Designing a minibinder against a DUF3297 family protein

The target is a DUF3297 family protein from Comamonadaceae, and the sequence used here may be a single domain of it.

Target sequence: MSESNATRPALPDHLSIDPRSPHHVAAVFEHDIGIRFNGKERSDVEEYCVSEGWIKVPAGKTVDRKGRPLLLKLKGQVEAFYR

The binder is a 94-residue minibinder that begins as: GESFAEIAIKVLGKAGSAKEFAKLLAKAFEKFSPELKELARELKKVSEEKDEENIYLSIIGLLAKEKGDEDIEVEIDPNNLRESMEKFLKKLAQ

Structure prediction before any mutation:
């Protein structure tokens, strides 16, 4: 019996893949999430906010002093969706 | 003296492309101080990337790390990458 798409939580306005972030919602990551930025899907998005219109992506391969990717905020139109 | 961020502002004014900016910046930093030779090597690698946005994002990351400002919030307008770089550099130089 395959699972249907019923009961998937709504994707939040603001979401981060970082479990330490207050914007991390573990339940949504049980599903396959896509992000479109200015109409084009991207796979490098670590955080987004739809209402404020931005995504955060790694600044190349640079890491901060804690060994985490340095993130840059790109302004634009954001759409988050389940596949 | 002149900070590396102020040098980067001057180089940005001379560069006609993201690739040229990375190349000229690598040369400027290599001459500026021995402490910046590793940064210059990384910038040469960045200049070989084909995507203009990736070049700018990589440069921003490298310069923010060199300054030690890992918490700097940088807003990039992908439709105005050069202007976003200039704003970042001015913030970095403050």
């Amino acid at each position: 019996m395959s699972e249907s798409n019923a009961t998937r939580p709504a994707l939040p306005d603001h979401l981060s893949i970082d479990p330490r972030s207050p914007h991390h919602v573990a339940a949504v990551f049980e599903h396959d999430i896509g992000i479109r930025f200015n109409g084009k899907e991207r796979s490098d998005v670590e955080e987004y906010c739809v209402s404020e219109g931005w995504i955060k992506v790694p600044a190349g391969k640079t890491v901060d002093r804690k060994g985490r990717p340095l993130l840059l905020k790109l302004k634009g139109q954001v759409e988050a969706f389940y596949r | 003296g002149e900070s590396f961020a102020e040098i980067a502002i001057k180089v940005l004014g001379k560069a006609g492309s993201a690739k040229e900016f990375a190349k000229l910046l690598a040369k400027a930093f290599e001459k500026f101080s021995p402490e910046l030779k590793e940064l210059a090597r990384e910038l040469k690698k960045v200049s070989e990337e084909k995507d203009e946005e990736n070049i700018y994002l990589s440069i921003i990351g490298l310069l923010a790390k060199e300054k030690g400002d890992e918490d700097i919030e940088v807003e990039i307008d992908p439709n105005n990458l050069r202007e976003s770089m200039e704003k970042f550099l001015k913030k970095l130089a403050q």

The site on the target combines strand residues, including Phe37 and the stretch from Leu72 to Lys75, with loop residues such as Arg42, Ala59, Thr62, Arg65 and Leu70. The binder meets it with its fourth helix, the following loop and a strand. Every structure and binding outcome here is computed, and none is measured in an experiment.

Each variant is compared with the template, meaning the best design so far. Mutations always refer to the binder.

Does G68L give the target a stronger partner than the starting design? No, a weaker one is predicted. The binder's loop residue Gly68 only grazes target Arg65, and leucine finds no lasting contact. The contacts do not explain the decline, though the loop may need a backbone shape that glycine adopts more easily.

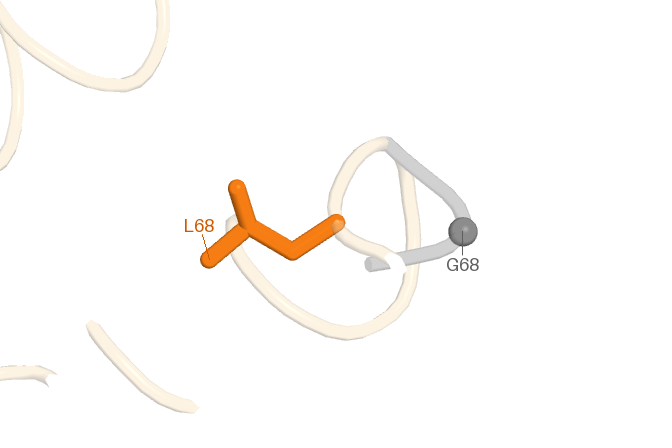
G68L, with the old binder laid onto the new pose and no target residue near enough to draw; close-ups show the old side chain in gray, the new in orange and target residues in blue. In every panel, a dashed line is a polar contact in that particular model; the text counts only contacts that most of the models share.

What does A64E do to target engagement? It probably weakens it greatly. Ala64, in the binder's fourth helix, just brushes target Leu70, while glutamate packs against it. The added contact sets a charged group beside a hydrocarbon side chain, where the cost of shedding water likely outweighs the packing.

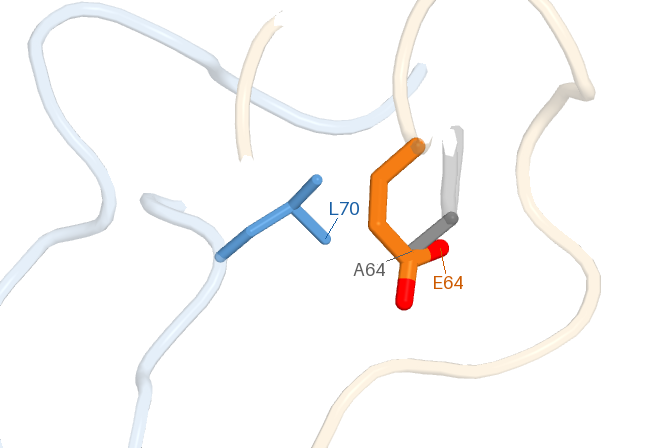
A64E beside target Leu70.

Does I60F hurt binding? No, it is essentially neutral in the prediction. Isoleucine and phenylalanine at this fourth-helix position both rest on target Leu72, although binder Leu57 loses touch with target Leu74 in the variant. Either hydrophobic side chain seems to serve, and the template keeps isoleucine.

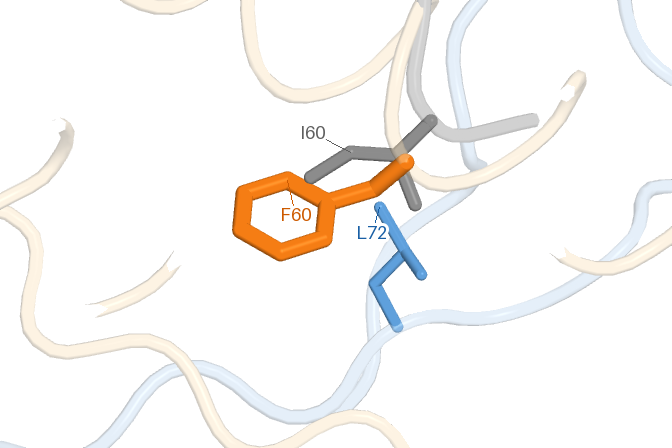
I60F beside target Leu72.

Is E53K tolerated without loss of affinity? No, predicted affinity falls sharply. Glu53, in the binder's fourth helix, forms a salt bridge with target Arg42. With lysine the placement of the binder is uncertain, so its contacts cannot be trusted. Swapping attraction for repulsion is the likely cause.

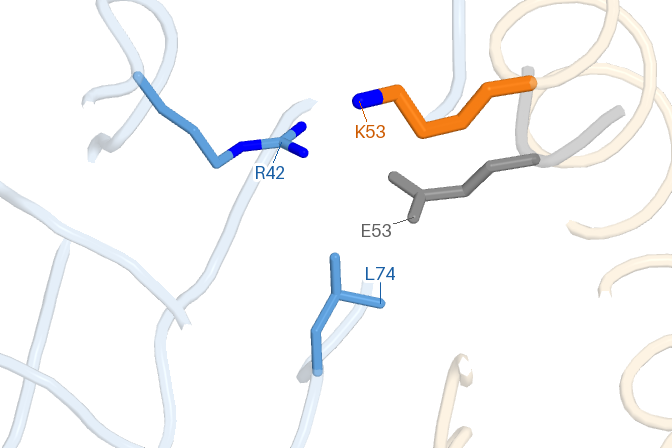
E53K with target Arg42 and Leu74.

Does L57R hurt or help binding? Neither, by the prediction. Leu57, in the binder's fourth helix, lies against target Leu72 and Leu74. Arginine keeps the first contact, loses the second, and adds packing on target Val57, a salt bridge with target Asp44 and a hydrogen bond to the backbone of target Pro58. It also brings positive charge near target Arg42. The gains and costs appear to cancel, and leucine stays.

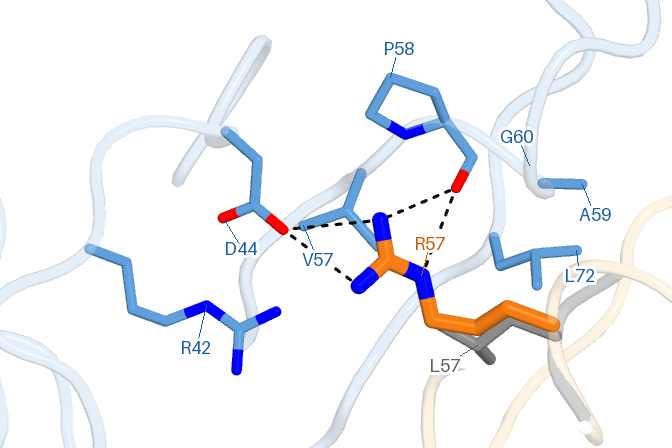
L57R among target Arg42, Asp44, Val57, Pro58 and Leu72.

Does the variant combining G61L, L62N and K65I outperform the template? No, it is predicted to underperform. All three lie in the fourth helix. Leu61 presses on target Ala59 and Leu72, where glycine had only faint contacts, and Asn62 gives up leucine's light touch on target Thr62. Ile65 meets target Ala59 and Gly60, replacing lysine's packing on target Thr62 and its hydrogen bond to the backbone of target Val63.

The binder shifts, and its losses include the salt bridge from Glu53 to target Arg42 and the packing of Leu57 on target Leu72. Crowding at position 61 is plausible, but no one mutation can be blamed.

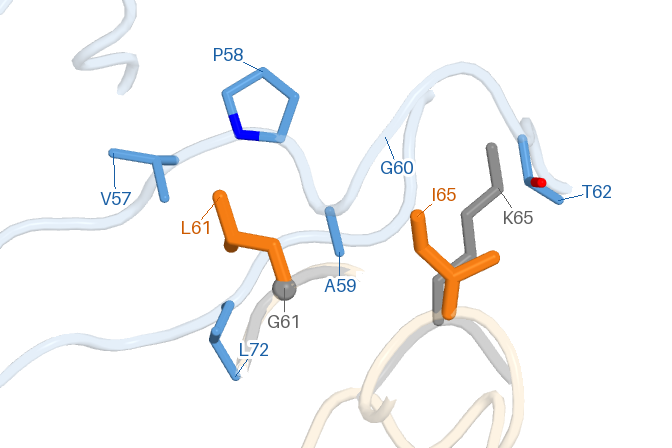
G61L and K65I near target Ala59, Gly60, Thr62 and Leu72, with the old binder laid onto the new pose.

Do I7V, G13A and A64L together give the target a stronger partner? Yes, a stronger one is predicted, and this variant becomes the template. Positions 7 and 13, in the binder's first helix, have no stable target contact before or after. Leu64 packs against target Leu70, which alanine hardly reached. That hydrophobic pairing is an appealing explanation, but alanine at 13 could also steady its helix, and the credit belongs to the set.

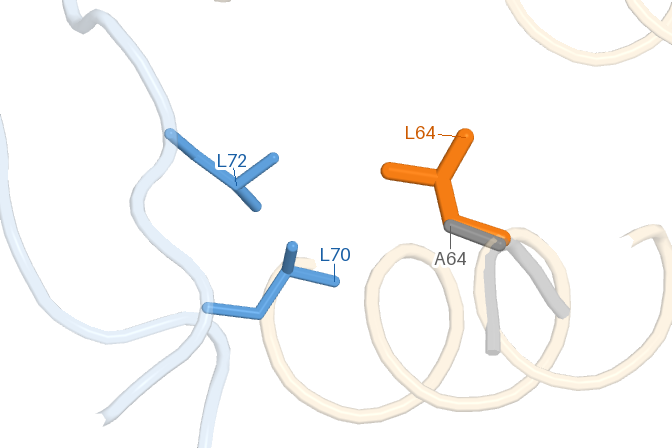
A64L with target Leu70 and Leu72.

What follows for target engagement from G61V? Probably much weaker engagement. Binder Gly61 skims target Ala59, Thr62 and Leu70. Valine packs on that alanine, but the binder moves, pulling its Leu57 off target Leu74 and its Ile60 off target Leu72. A new backbone hydrogen bond from binder Val74 to target Lys73 does not compensate. As with the earlier variant carrying leucine here, the shift suggests too little room for a bulky side chain.

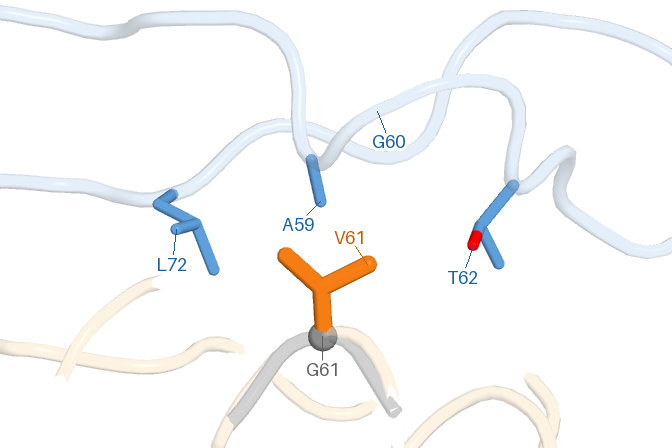
G61V near target Ala59, Gly60, Thr62 and Leu72, with the old binder laid onto the new pose.

Does L64V hurt binding? Yes, predicted binding suffers badly. Binder Leu64 sits against target Leu70, whereas the shorter valine only skirts target Leu70 and Leu72. The template's salt bridge from binder Glu75 to target Lys75 also disappears. Since glutamate reaches the target here and also fares poorly, the position seems to need both length and hydrophobicity. Valine is also less at home in a helix.

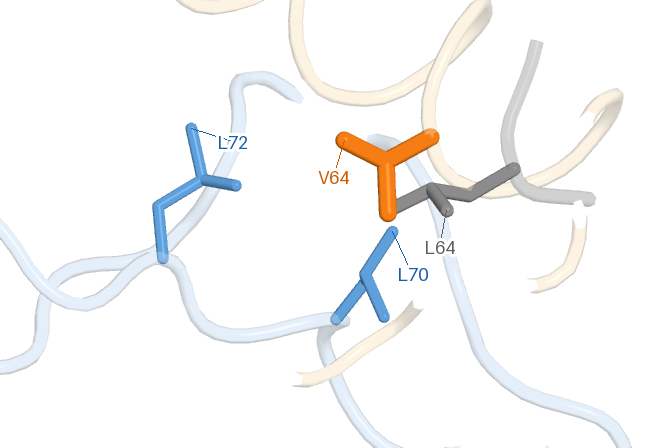
L64V with target Leu70 and Leu72.

Is I76K tolerated without loss of affinity? No, a large loss is predicted. Ile76, in the binder's strand, makes backbone hydrogen bonds with target Lys73 and Lys75 and packs on target Leu74. Lysine keeps the packing but not the bonds, and binder Pro78 comes away from target Phe37 and Leu74. A charge on this hydrophobic patch probably unsettles the pairing of the strands.

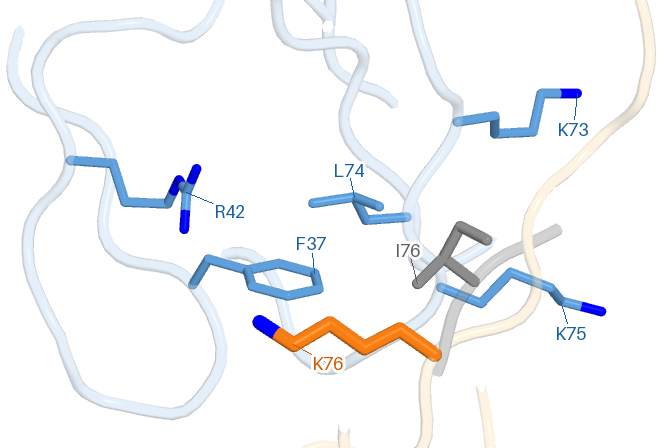
I76K among target Phe37, Arg42, Lys73, Leu74 and Lys75.

Does I72M hurt or help binding? It is predicted to help, and the variant becomes the template. Neither side chain at this binder loop position holds a contact with the target. Nearby, however, binder Glu70 gains a salt bridge with target Arg65, and binder Lys65 recovers the starting design's hydrogen bond to the backbone of target Val63. The flexible methionine may act indirectly, letting the loop settle closer to the target.

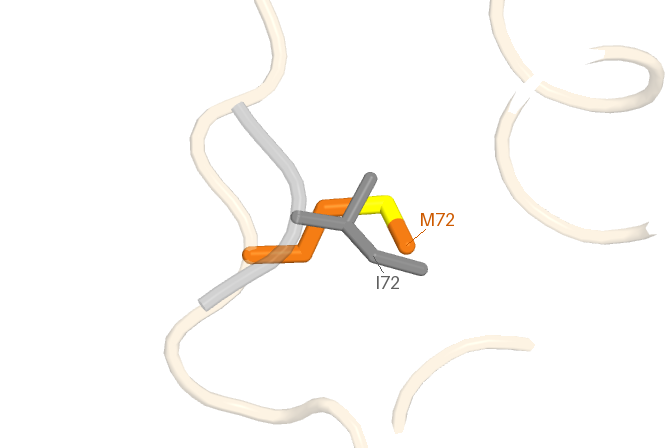
I72M, with no target residue near enough to draw.

Does the S47A variant outperform the template? No, they are predicted to perform alike. Position 47 is in the binder's third helix, and neither serine nor alanine engages the target. Removing the hydroxyl seems to matter little, and serine stays.

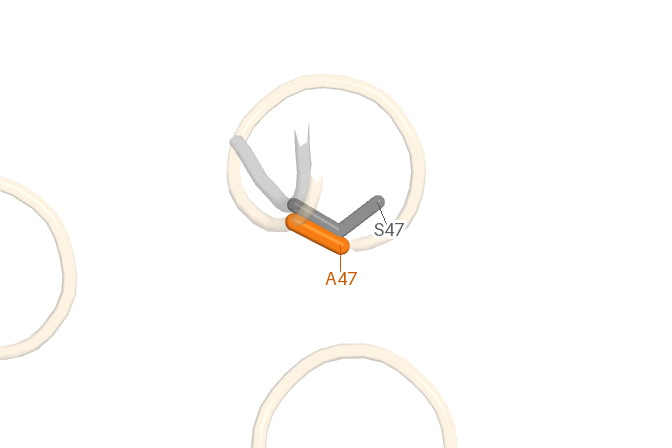
S47A, with no target residue near enough to draw.

Does I76V give the target a stronger partner? No, an equivalent one is predicted, so isoleucine remains. Valine preserves both the backbone hydrogen bonds to target Lys73 and Lys75 and the packing on target Leu74. Unlike lysine, it shares isoleucine's hydrophobic, beta-branched character, which suits a strand and appears to count for more than one methyl group.

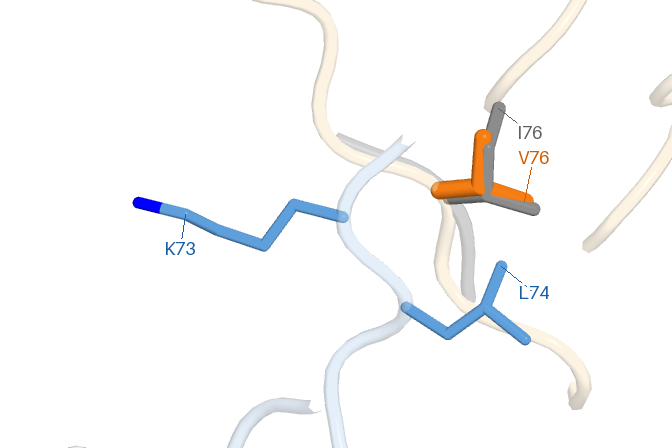
I76V with target Lys73 and Leu74.

How does E38D affect target engagement? There is probably no change. This third-helix position of the binder keeps its negative charge and has no lasting target contact in either form. A backbone hydrogen bond appears between binder Val74 and target Lys73 without evident benefit, and the template stands.

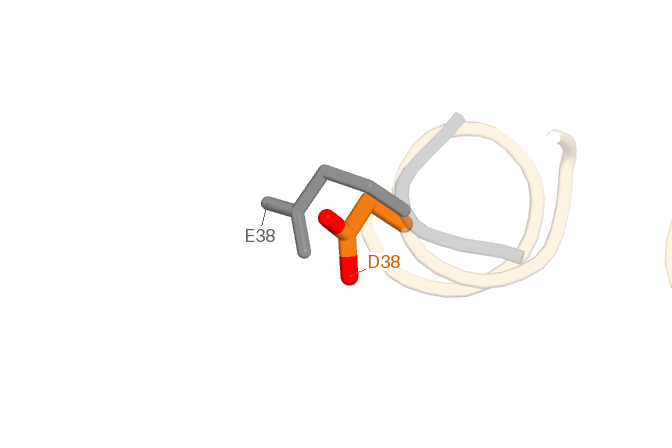
E38D, with no target residue near enough to draw.

Does E53K hurt binding when made in the present template? Yes, predicted binding suffers heavily again. The salt bridge to target Arg42 goes, and lysine finds no partner. The binder shifts and picks up other contacts, but its Glu70 loses the salt bridge with target Arg65 and its Val74 leaves target Leu72. The same result in two backgrounds suggests that the charge pair helps hold the helix in place.

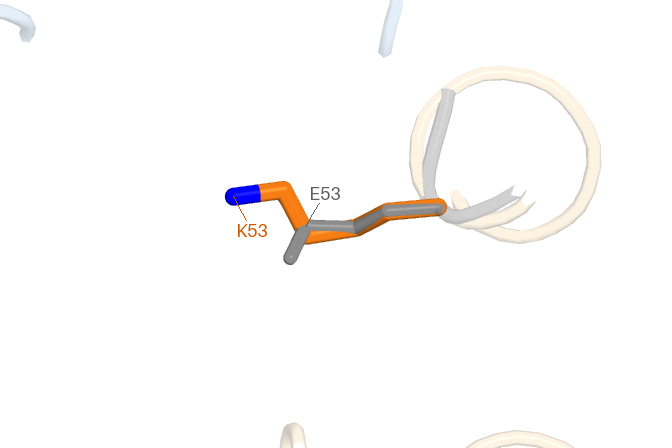
E53K, with the old binder laid onto the new pose and no target residue near enough to draw.

Are L57I, L62W and E75D tolerated together? No, much of the predicted affinity is lost. In the binder's fourth helix, Ile57 keeps leucine's contacts and adds target Ala59, while Trp62 packs on target Thr62, which leucine only grazed. In the strand, Asp75 forms a salt bridge with target Lys75 but drops glutamate's packing on target Lys73.

Meanwhile binder Lys65 leaves target Thr62 and binder Val74 leaves target Leu72. Tryptophan may displace the lysine, although the three effects cannot be separated.

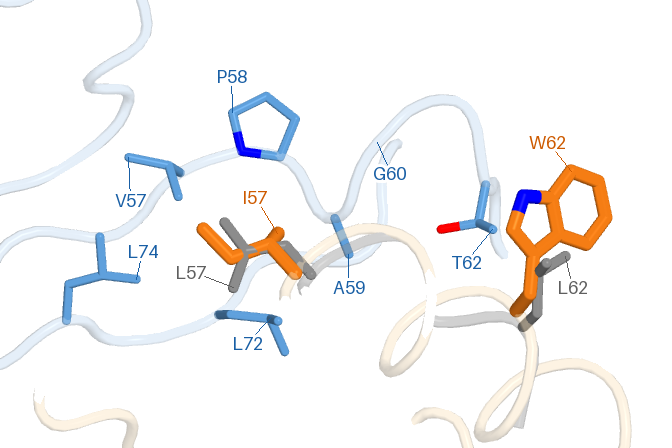
L57I and L62W near target Val57, Ala59, Thr62, Leu72 and Leu74.

Does L57P hurt or help binding? It is predicted to hurt severely. Proline still meets target Leu72 but loses leucine's contact with target Leu74, and binder Pro78 loses that residue too. Arginine here also gives up target Leu74 without harm, so that loss alone is a poor explanation. Proline adds none of arginine's polar contacts and, lacking a backbone amide hydrogen, probably disturbs the helix.

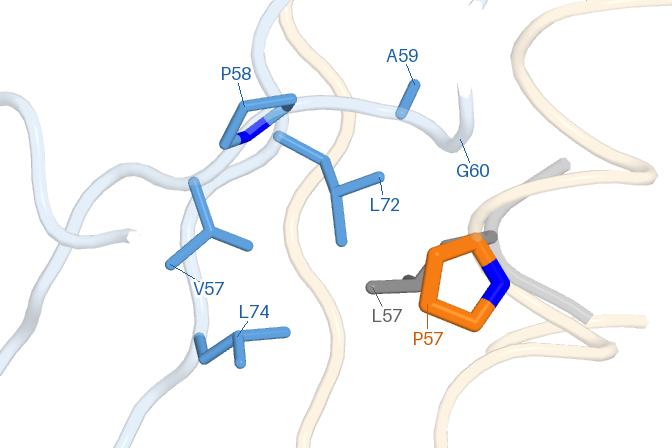
L57P near target Val57, Pro58, Ala59, Leu72 and Leu74.

Does the E73P variant outperform the template? No, the prediction has them performing alike, and glutamate stays. Neither residue keeps a contact with the target. Position 73 lies in the binder's loop just before the strand, which apparently accommodates proline more readily than the helix does.

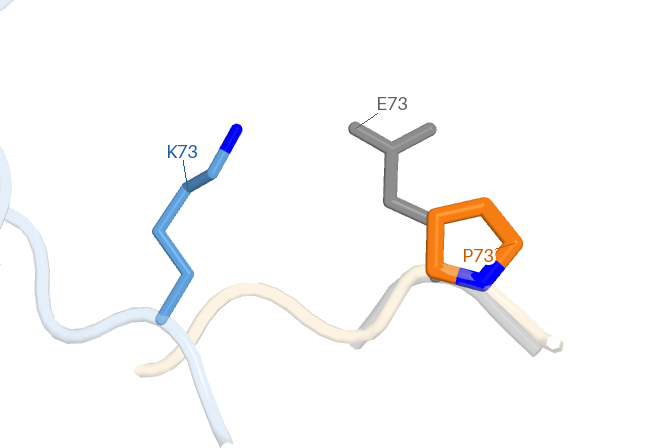
E73P near target Lys73.

Do S58R, K65D and E75L together give the target a stronger partner? No, a weaker one is predicted. In the binder's fourth helix, Arg58 packs on target Gly60, which serine merely brushed. Asp65 still touches target Thr62 but cannot donate lysine's hydrogen bond to the backbone of target Val63. In the strand, Leu75 keeps the packing on target Lys73 and Lys75 without glutamate's complementary charge. The lost bond and charge may outweigh the added packing, but neither is tested alone.

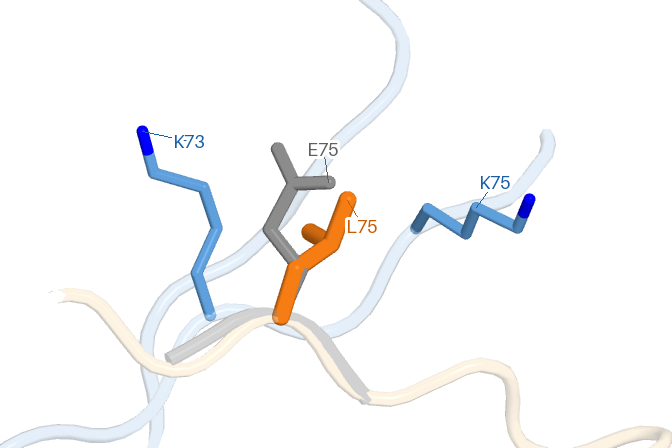
E75L with target Lys73 and Lys75.

The best design overall carries I7V, G13A, A64L and I72M. It is predicted to bind far better than the starting design, and its interface is modelled with confidence.

Final sequence: GESFAEVAIKVLAKAGSAKEFAKLLAKAFEKFSPELKELARELKKVSEEKDEENIYLSIIGLLLKEKGDEDMEVEIDPNNLRESMEKFLKKLAQ

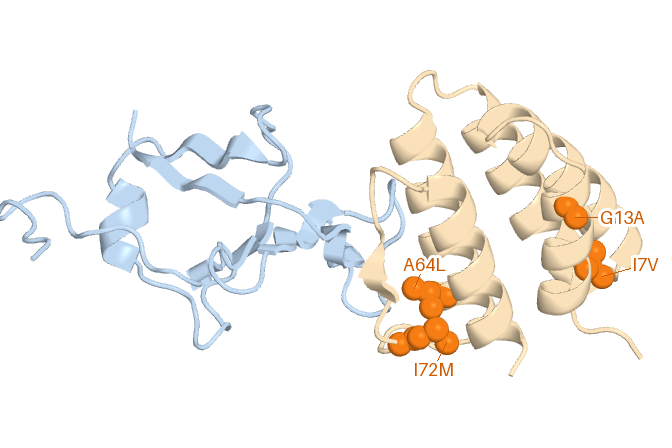
The final complex, with the target in pale blue, the binder in pale orange and the side chains that differ from the start as orange spheres.

The predictions favor a binder that covers the target's Leu70, Leu72 and Leu74 with hydrophobic side chains. Binder position 64 does best with leucine, position 60 accepts isoleucine or phenylalanine, and position 57 takes leucine or an arginine that brings polar contacts of its own. The binder's strand pairs with the backbone of target Lys73 and Lys75, with isoleucine or valine at 76, flanked by Val74 on target Leu72 and Pro78 on target Phe37 and Leu74.

Around this core, the predictions favor binder Glu53 opposite target Arg42, a small glycine at 61, and methionine at 72 supporting the loop. The best design also pairs its Glu70 with target Arg65, its Lys65 with the backbone of target Val63 and its Glu75 with the target's strand lysines, though none of these three is tested by a single mutation.

The changes to avoid, by these predictions, are lysine at binder positions 53 and 76, glutamate or valine at 64, bulk at 61, proline at 57 and leucine in place of Gly68.